The target was a REP-associated tyrosine transposase from Bacillota: MPREARKKSKTGIYHIIWRGANRQEIFHDNEDWTKFLEILKKYKKNCELIIYAWCLMSNHVHLLIKEGNENISATMKRIGVSYVGYYNWKYRTTGHLFQDRFKSEGIENRKYFLTVVRYIHQNPVKAGMVNQPAEWRWSSYRGY

The starting binder was an antibody Fv, numbered sequentially along its heavy (H:) and light (L:) chains: VH: QVQLQQSGPGLVKPSGTLSLTCAVSGASVISGAYLSWVRQSPGRGLEWIGGIHYRGRTNYSPSLKSRVTMSVDQPKNQFSLHLTSVTAADTAVYYCARSDPPRDYWGQGTLVTVSS VL: DIQLTQSPSSLSVSVGDRVTITCRASQAINNSLAWYQQKPGKAPKLLLYAFLFLSSGVPSRFSGSGSGTDFTLTISSLQPEDFATYYCQHYGRVSFFGGGTKVEIK

Predicted structure:
């Protein structure tokens, strides 16, 4: 069966989950988390993204973003290529770092948007990494 | 500032063992960086000898694998190179290196001469 | 084993010139290519990793391009401090360097 094309959001707003291949860790130290955020900042500027919420877990990322001047798949590919280039140079690895496709869901109403914001920020607590969202440095929660 | 300071003898007899040590300051030797040894001889250019990553595997150049070992001394914050059964072809400047993206750090280099 | 062939082996150029150095791999490599600069008596310095990303502090006149087996380092306007030898490297579980390209003052 061929894979279905991504469902396009009418608002251009997506909740994105992107995991390490075979559930592998994609962040090992503070430099790795910091580097991914630097890459996000670069493409926010260059692609005119709006980033509403984010959370970087050890083996996956959650993003709530509005696509900018290109479709979301193209922007995510640029982010992935940049981070994988950094990661493979640092760790001298050769396999796929991320799963081939990120999961995405279009966000079409305000109530659901706010539900997703809360979901993203609660991830570190649900994963047992911290007791409260504010304890996790690698999310947008502290800016709220 | 991260700095790498190399030490070890600059003269080794044929069939002996070349041993070099790289002391790391300003960062932990086990902090998730990539640690490597590279050598350079006249006419052969740069040659990667091997590398260690704390969370990864140790790997060596296929051409040197049977004669080379690398090790990490965590208490001393050092890493070392050992190359056995040396010949004149092993005469080179040896560099230790630490890759901490977006930067790299290198030792100053040690000329090791293999001579009777 | 992967062999990297650099061209040219040396260049005589003037300040302000556009410099292009190529690195050809004996088989396709997956973007894991770095460029280094080395001055006499000094250790190599990383310029680019993943063929196109600048290392910290490297001036923007340096750029990389390429794919598959063919990769290029470009210096858009050579500066006096850019006279050096340049090496490409394929990196992964094992690593290989190119033979180097010496960039000399004309």
């Amino acid at each position: 069966m061929p894979r279905e094309a991504r469902k396009k959001s009418k608002t251009g707003i997506y909740h994105i989950i992107w995991r390490g291949a075979n559930r592998q860790e994609i962040f090992h130290d503070n430099e790795d988390w910091t580097k991914f955020l630097e890459i996000l900042k670069k493409y926010k500027k260059n692609c005119e993204l709006i980033i509403y919420a984010w959370c970087l877990m050890s083996n996956h990322v959650h993003l709530l973003i509005k696509e900018g001047n290109e479709n979301i798949s193209a922007t995510m590919k640029r982010i992935g290529v940049s981070y994988v280039g950094y990661y493979n140079w640092k760790y001298r690895t050769t396999g796929h770092l991320f799963q081939d496709r990120f999961k995405s869901e279009g966000i079409e109403n305000r109530k659901y948007f706010l539900t997703v914001v809360r979901y993203i920020h609660q991830n570190p607590v649900k994963a047992g990494m911290v007791n409260q969202p504010a304890e996790w440095r690698w999310s947008s929660y502290r800016g709220y | 500032q991260v700095q790498l300071q190399q030490s070890g003898p600059g003269l080794v007899k044929p069939s002996g063992t070349l041993s070099l040590t790289c002391a790391v300051s300003g960062a932990s030797v086990i902090s998730g960086a990539y640690l490597s040894w590279v050598r350079q001889s006249p006419g052969r250019g740069l040659e990667w000898i091997g590398g260690i990553h704390y969370r990864g595997r140790t790997n060596y150049s296929p051409s040197l694998k049977s004669r080379v070992t690398m090790s990490v001394d965590q208490p001393k914050n050092q890493f070392s190179l050992h190359l056995t059964s040396v010949t004149a072809a092993d005469t080179a400047v040896y560099y230790c290196a630490r890759s901490d993206p977006p930067r790299d750090y290198w030792g100053q280099g040690t000329l090791v001469t293999v001579s009777s | 084993d992967i062999q990297l062939t650099q061209s040219p082996s040396s260049l005589s150029v003037s300040v302000g010139d556009r410099v292009t150095i190529t690195c050809r791999a004996s088989q396709a490599i997956n973007n894991s290519l770095a460029w280094y600069q080395q001055k006499p008596g000094k250790a190599p310095k990383l310029l680019l990793y993943a063929f196109l990303f600048l290392s910290s502090g490297v001036p923007s006149r340096f750029s990389g391009s390429g794919s598959g087996t063919d990769f290029t380092l470009t210096i858009s306007s050579l500066q006096p401090e850019d006279f050096a030898t340049y090496y490409c490297q394929h990196y992964g579980r094992v690593s290989f360097f190119g033979g180097g390209t010496k960039v000399e003052i004309k």

All structures and binding effects described here, however plausible, were computed rather than measured.

## Design 1: H:P101

When H:P101→Q was applied to CDR-H3, predicted binding went up. The proline had rested against target Y86, W89 and K90, whereas the glutamine lay against Y86 and E31. A polar amide may have suited the neighbourhood of that glutamate, although H:R55 lost its hydrogen bond to target H28. This variant became the working design.

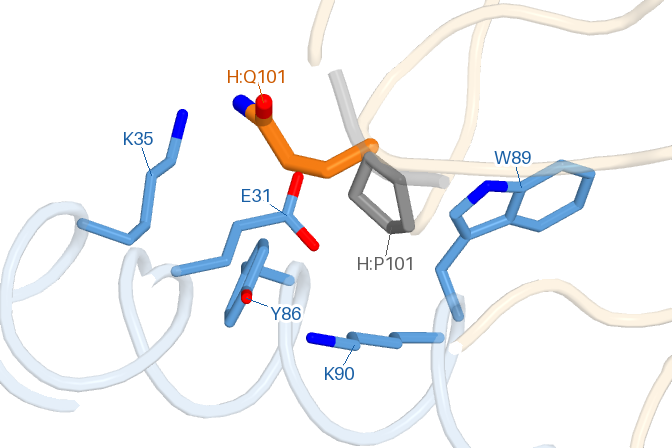
H:P101→Q, with the old side chain in gray, the new one in orange and target E31, K35, Y86, W89 and K90 in blue. Throughout, dashed lines are the polar contacts of just the one model drawn; the discussion ignores those that don't recur across predictions.

## Design 2: H:R57, H:S99 and L:Y91

Introducing H:R57→Y, H:S99→E and L:Y91→W sharply lowered predicted binding, and no reliable pose emerged. H:R57 had made no lasting contact, but H:S99 and L:Y91 had both engaged target W89 and R92, the serine hydrogen-bonding to the arginine. Larger side chains may have crowded this site, though no single mutation could be blamed. None was kept.

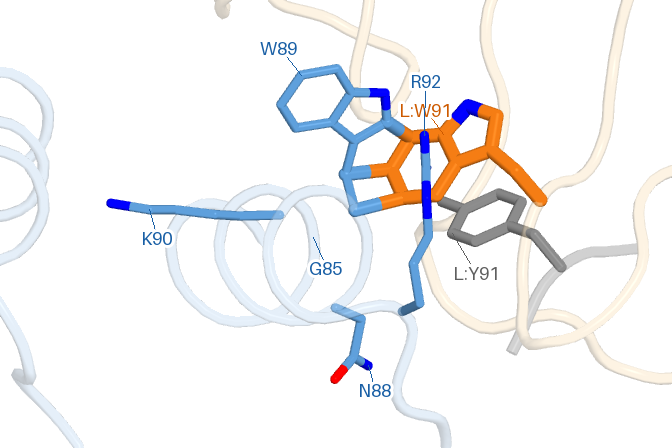
L:Y91→W beside target G85, N88, W89, K90 and R92.

## Design 3: L:N30

L:N30→H was roughly neutral for predicted binding. The CDR-L1 asparagine had only grazed target T94 and G95, while the histidine settled against G95 and H96 and hydrogen-bonded to the latter. Meanwhile, H:H53 lost its hydrogen bond to the backbone of target Y91, possibly offsetting the gain. The working design was unchanged.

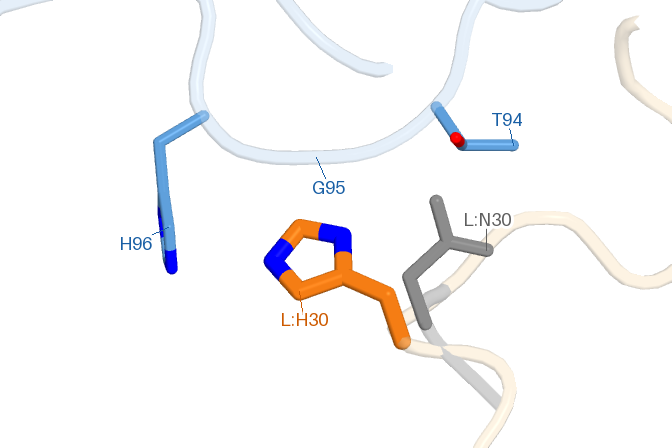
L:N30→H beside target T94, G95 and H96.

## Design 4: H:H53, L:A34 and L:Y91

Together, H:H53→Y, L:A34→N and L:Y91→L were predicted to make the binder stick far less tightly, and the complex could not be modelled with confidence. The mutations removed a histidine bonded to the backbone of target Y91, enlarged an alanine at the edge of target W89, and withdrew an aromatic ring from target W89 and R92. Any of these could have mattered, and all were discarded.

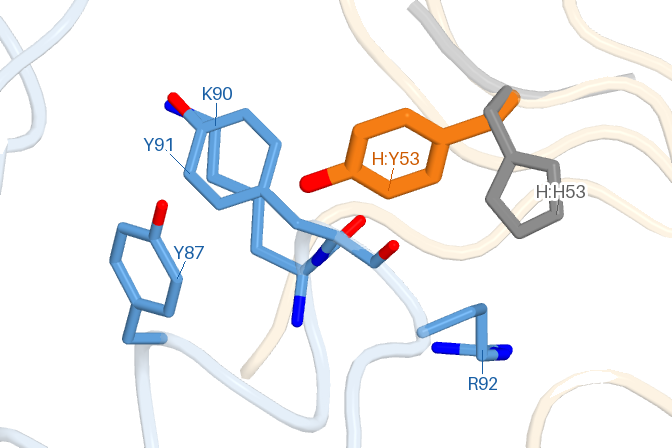
H:H53→Y, laid onto the earlier design's pose, with target Y87, K90, Y91 and R92.

## Design 5: H:I30, H:Y54 and L:Y91

When H:I30→L, H:Y54→P and L:Y91→F were applied, predicted binding went down. Neither residue at H:30 held a steady contact. The proline at H:54 met target K90 and Y91, where the tyrosine had met H28 and Y91. L:F91 retained target W89 and R92 and added N88.

Elsewhere, H:R55 and L:A34 gained packing, but H:S99, L:Y49 and L:F53 lost theirs against target W89, G85 and V81, respectively. Such scattered changes pointed to no single cause, and the set was dropped.

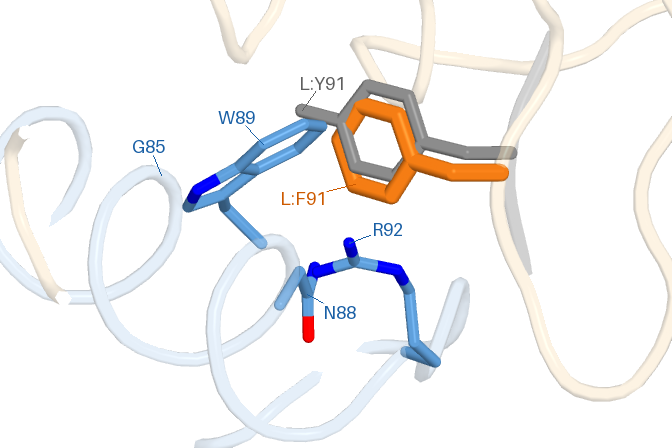
L:Y91→F among target G85, N88, W89 and R92.

## Design 6: L:G92

Introducing L:G92→L into CDR-L3 greatly lowered predicted binding. The glycine had just brushed target R92 and T94, and the leucine pressed against T94. H:H53 lost its bond to the target Y91 backbone, but design 3 had tolerated that loss. More plausibly, the loop needed the small size or backbone freedom of glycine, which was retained.

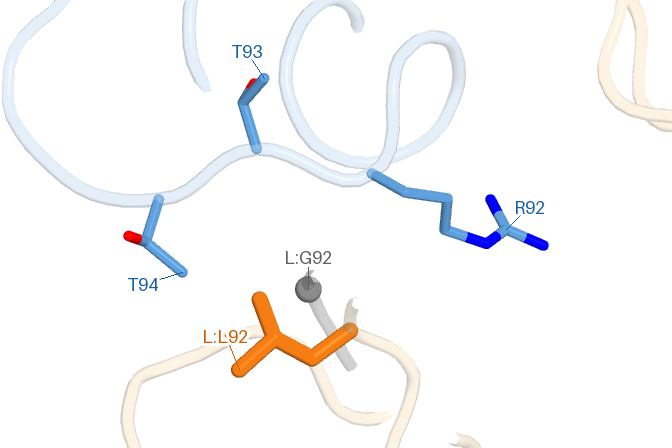
L:G92→L beside target R92, T93 and T94.

## Design 7: H:Y34

H:Y34→L in CDR-H1 was unfavorable for predicted binding and was not kept. Both side chains lay against target R92, so the contacts alone did not explain the decline. An aromatic face can stack with the flat, positively charged end of an arginine, and leucine may have been a poor substitute in that role.

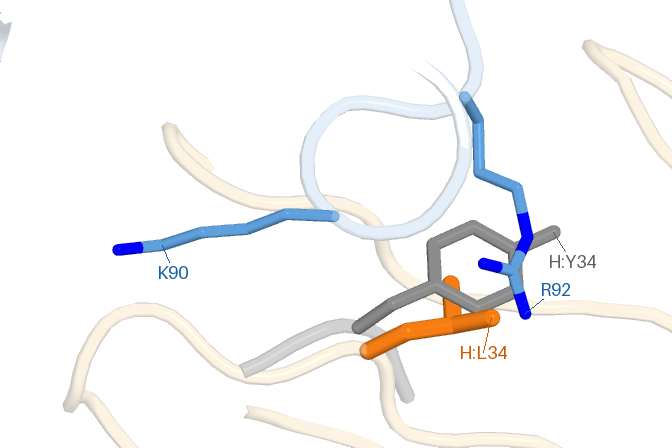
H:Y34→L beside target K90 and R92.

## Design 8: H:S99, H:Q101 and L:Y91

This design combined H:S99→D, H:Q101→P and L:Y91→F. Put simply, it was predicted to hold the target much less tightly. Without a dependable pose, the fate of the serine's hydrogen bond to target R92 and the glutamine's contacts with target E31 and Y86 was unknown. Aspartate might seem a natural partner for arginine, but burying a charge beside target W89 could have been costly. Its effect was not isolated, and the working design stood.

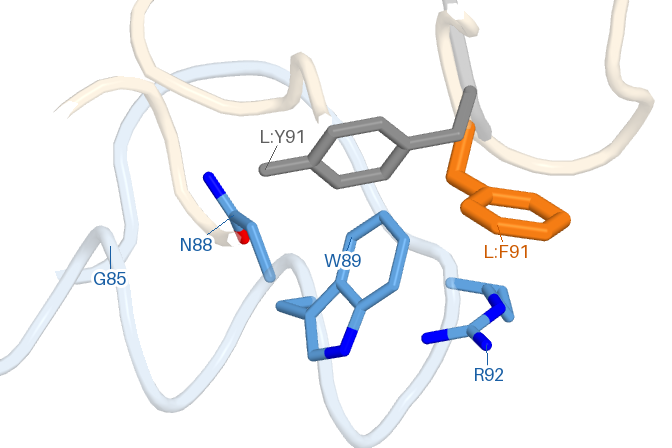
L:Y91→F with target G85, N88, W89 and R92.

## Design 9: L:Y91

When L:Y91→L was applied alone, predicted binding fell steeply and no credible pose remained. This mutation was therefore sufficient for a loss like that of design 4. The CDR-L3 tyrosine had lain against target W89 and R92, and a branched aliphatic group probably could not reproduce its broad ring or polar hydroxyl. The tyrosine stayed.

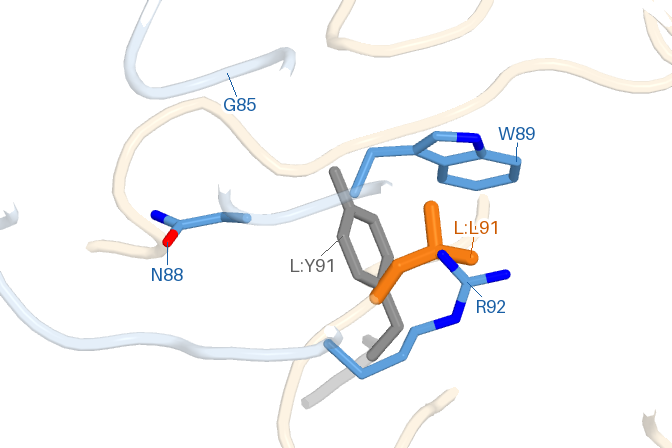
L:Y91→L among target G85, N88, W89 and R92.

## Design 10: H:S99, L:G92 and L:R93

Introducing H:S99→I, L:G92→Y and L:R93→Y severely lowered predicted binding and left the binder's placement uncertain. Isoleucine lacked the serine's hydroxyl for bonding to target R92, while the tyrosines added rings where CDR-L3 had only skimmed target R92 and T94. Lost polarity and crowding were both plausible causes, and the combination was abandoned.

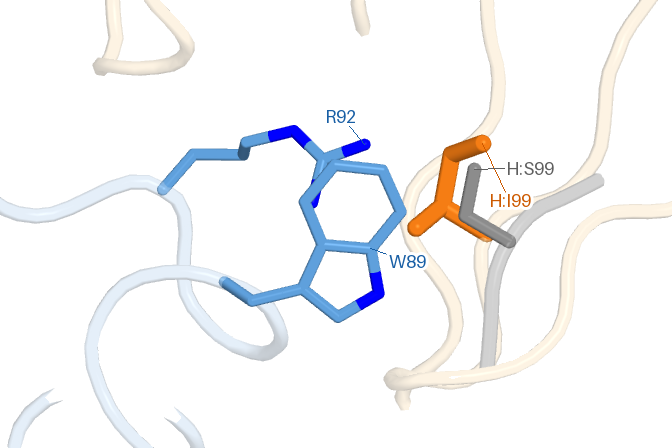
H:S99→I, laid onto the earlier design's pose, with target W89 and R92.

## Design 11: H:G32, L:N30 and L:R93

The combination of H:G32→N, L:N30→G and L:R93→T was favorable for predicted binding. Where H:G32 had made no steady contact, the asparagine hydrogen-bonded to target D29 and leaned on Y91. L:G30 gave up faint contacts with target T94 and G95, and L:T93, like its predecessor, scarcely reached target R92. H:H53 lost its bond to the target backbone.

The new CDR-H1 contacts may have helped, as may the removal of a positive charge near target R92. All three mutations entered the working design.

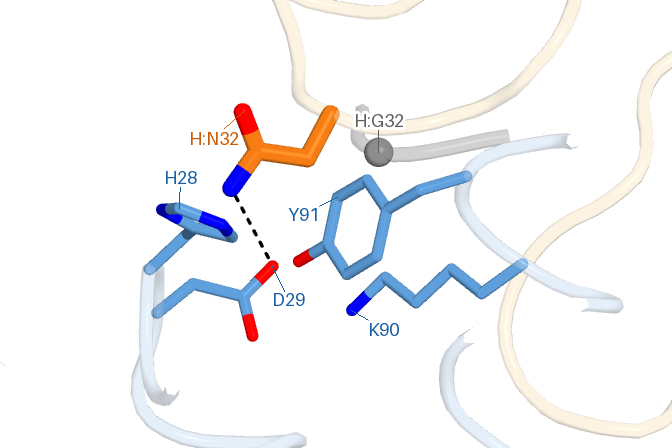
H:G32→N beside target H28, D29, K90 and Y91.

## Design 12: H:R55

With H:R55→K in CDR-H2, the binder was expected to stick about as tightly as before. The arginine had formed a salt bridge with target E25, whereas the lysine, despite its matching charge, found no stable partner. That bridge apparently contributed little, and the working design kept its arginine.

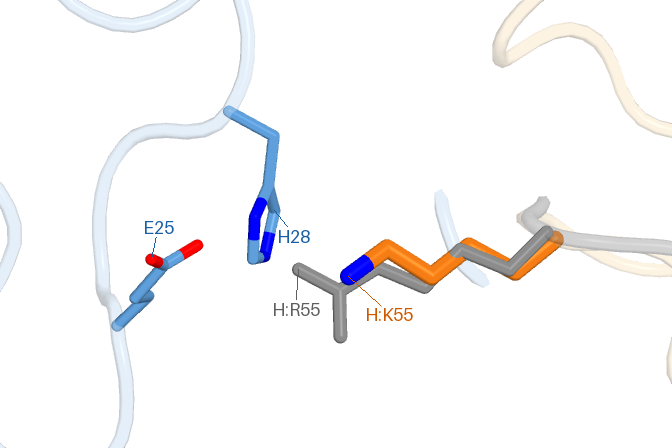
H:R55→K near target E25 and H28.

## Design 13: H:Q101, L:N31 and L:L52

When H:Q101→P, L:N31→G and L:L52→D were applied, predicted binding rose substantially. In CDR-L2, an unengaged leucine gave way to an aspartate that formed a salt bridge with target K42. L:G31 lightly touched target V81 and G85, where the asparagine had held no steady contact. The restored H:P101 sat against target W89 and K90, giving up hydrogen bonds to E31 and W89.

The pose also shifted. H:H53 bonded to the backbone of target K90 and, with H:R55, packed against target Y91, while H:N32 left target D29 and Y91 and H:Y54 left target H28. The salt bridge was an attractive explanation, but it could not be separated from this rearrangement. Since glutamine had outperformed proline in design 1, the preference at H:101 either depended on context or was outweighed. This variant became the working design.

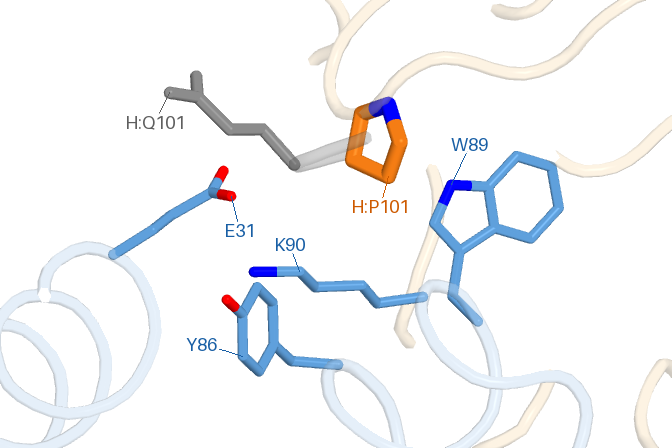
H:Q101→P beside target E31, Y86, W89 and K90.

## Design 14: L:G92

Introducing L:G92→L into the new working design lowered predicted binding. The glycine had lain lightly along target R92, T93 and T94, whereas the leucine contacted N88. Its neighbour L:T93 lost a backbone-to-backbone hydrogen bond with target R92 and its bonds to T94. A side chain at L:92 seemed to disturb the close pairing of these loops, and the mutation was rejected.

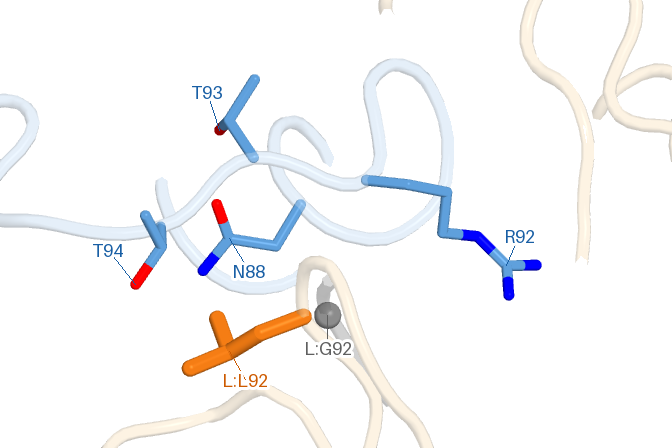
L:G92→L with target N88, R92, T93 and T94.

## Design 15: H:H53, L:F51 and L:G92

H:H53→W, L:F51→H and L:G92→W were together strongly unfavorable for predicted binding and were not adopted. H:W53 still met target Y91 but lacked the histidine's bond to the K90 backbone and its contact with R92. L:H51 lost marginal contacts with target Y43, V81 and S82. L:W92 spread across target N88, T93, T94 and G95, yet L:T93 again lost its backbone bonds. The added surface apparently did not repay the lost hydrogen bonding.

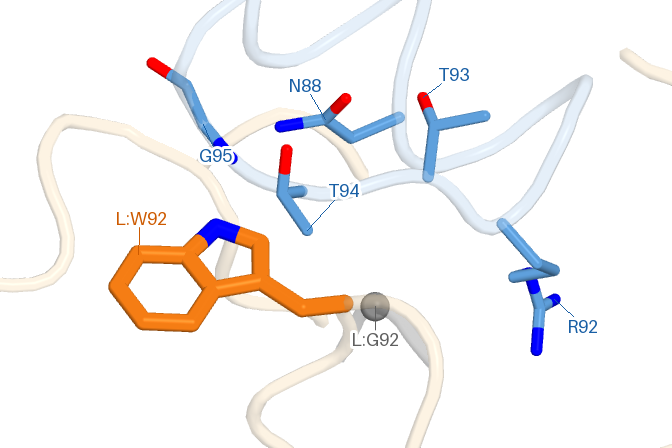
L:G92→W beside target N88, R92, T93, T94 and G95.

## Design 16: H:Y34, L:Y49 and L:G92

This design carried H:Y34→F, L:Y49→I and L:G92→R. In short, it was predicted to grip the target far less tightly. H:F34 preserved contact with target R92, as did the framework residue L:I49 with target W89. L:R92 lay against target N88 and T94 and bonded to the backbone of T93 and G95. However, L:T93 once more lost its backbone bonds, and H:H53 parted from target R92. The recurring pattern cast suspicion on the loss of glycine without clearing the other mutations, and none was retained.

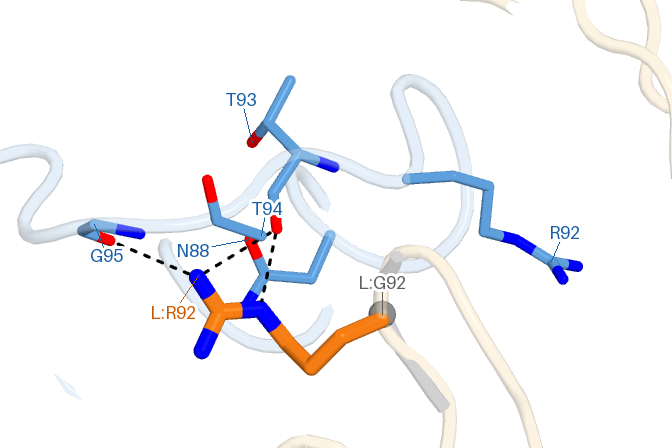
L:G92→R beside target N88, R92, T93, T94 and G95.

## Preferences of the target

Design 13 was the best overall, with a confidently modelled interface and far stronger predicted binding than the starting antibody. It carried H:G32→N, L:N30→G, L:N31→G, L:L52→D and L:R93→T, with H:101 back at proline.

Its sequence was: VH: QVQLQQSGPGLVKPSGTLSLTCAVSGASVISNAYLSWVRQSPGRGLEWIGGIHYRGRTNYSPSLKSRVTMSVDQPKNQFSLHLTSVTAADTAVYYCARSDPPRDYWGQGTLVTVSS VL: DIQLTQSPSSLSVSVGDRVTITCRASQAIGGSLAWYQQKPGKAPKLLLYAFDFLSSGVPSRFSGSGSGTDFTLTISSLQPEDFATYYCQHYGTVSFFGGGTKVEIK

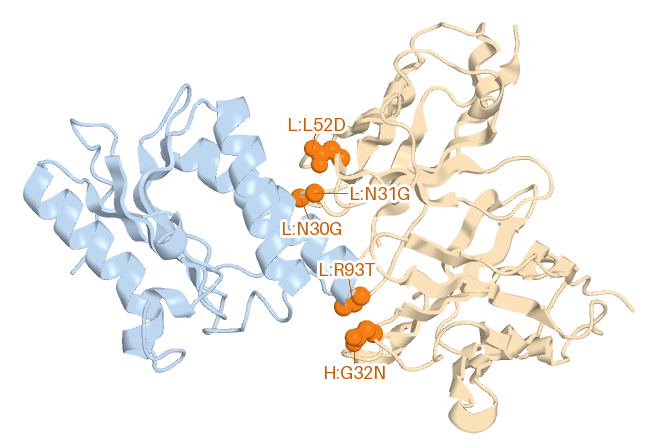
The whole final complex, with the target in pale blue, the binder in pale orange and side chains that differ from the start as orange spheres.

The predictions favored a binder that enclosed target W89 and R92, where a helix gave way to a loop. L:L46, L:Y49, L:Y91 and H:P101 supplied rings and nonpolar surface around the tryptophan, while H:Y34 and H:H53 flanked the arginine. Single mutations supported tyrosine over leucine at H:34 and at L:91, which also hydrogen-bonded to the target G85 backbone. The best design further paired L:T93 with target R92 to T94, L:S32 with target N88, aromatic L:F53 with target K35, I39 and Y86, and acidic L:D52 with target K42, although none of these was tested alone.

The predictions favored keeping glycine at L:92, where every replacement tried was bulky and accompanied a decline, even when it added contacts. More tentatively, because the evidence came from combined mutations, they disfavored larger rings at H:53 and acidic or bulky replacements for H:S99.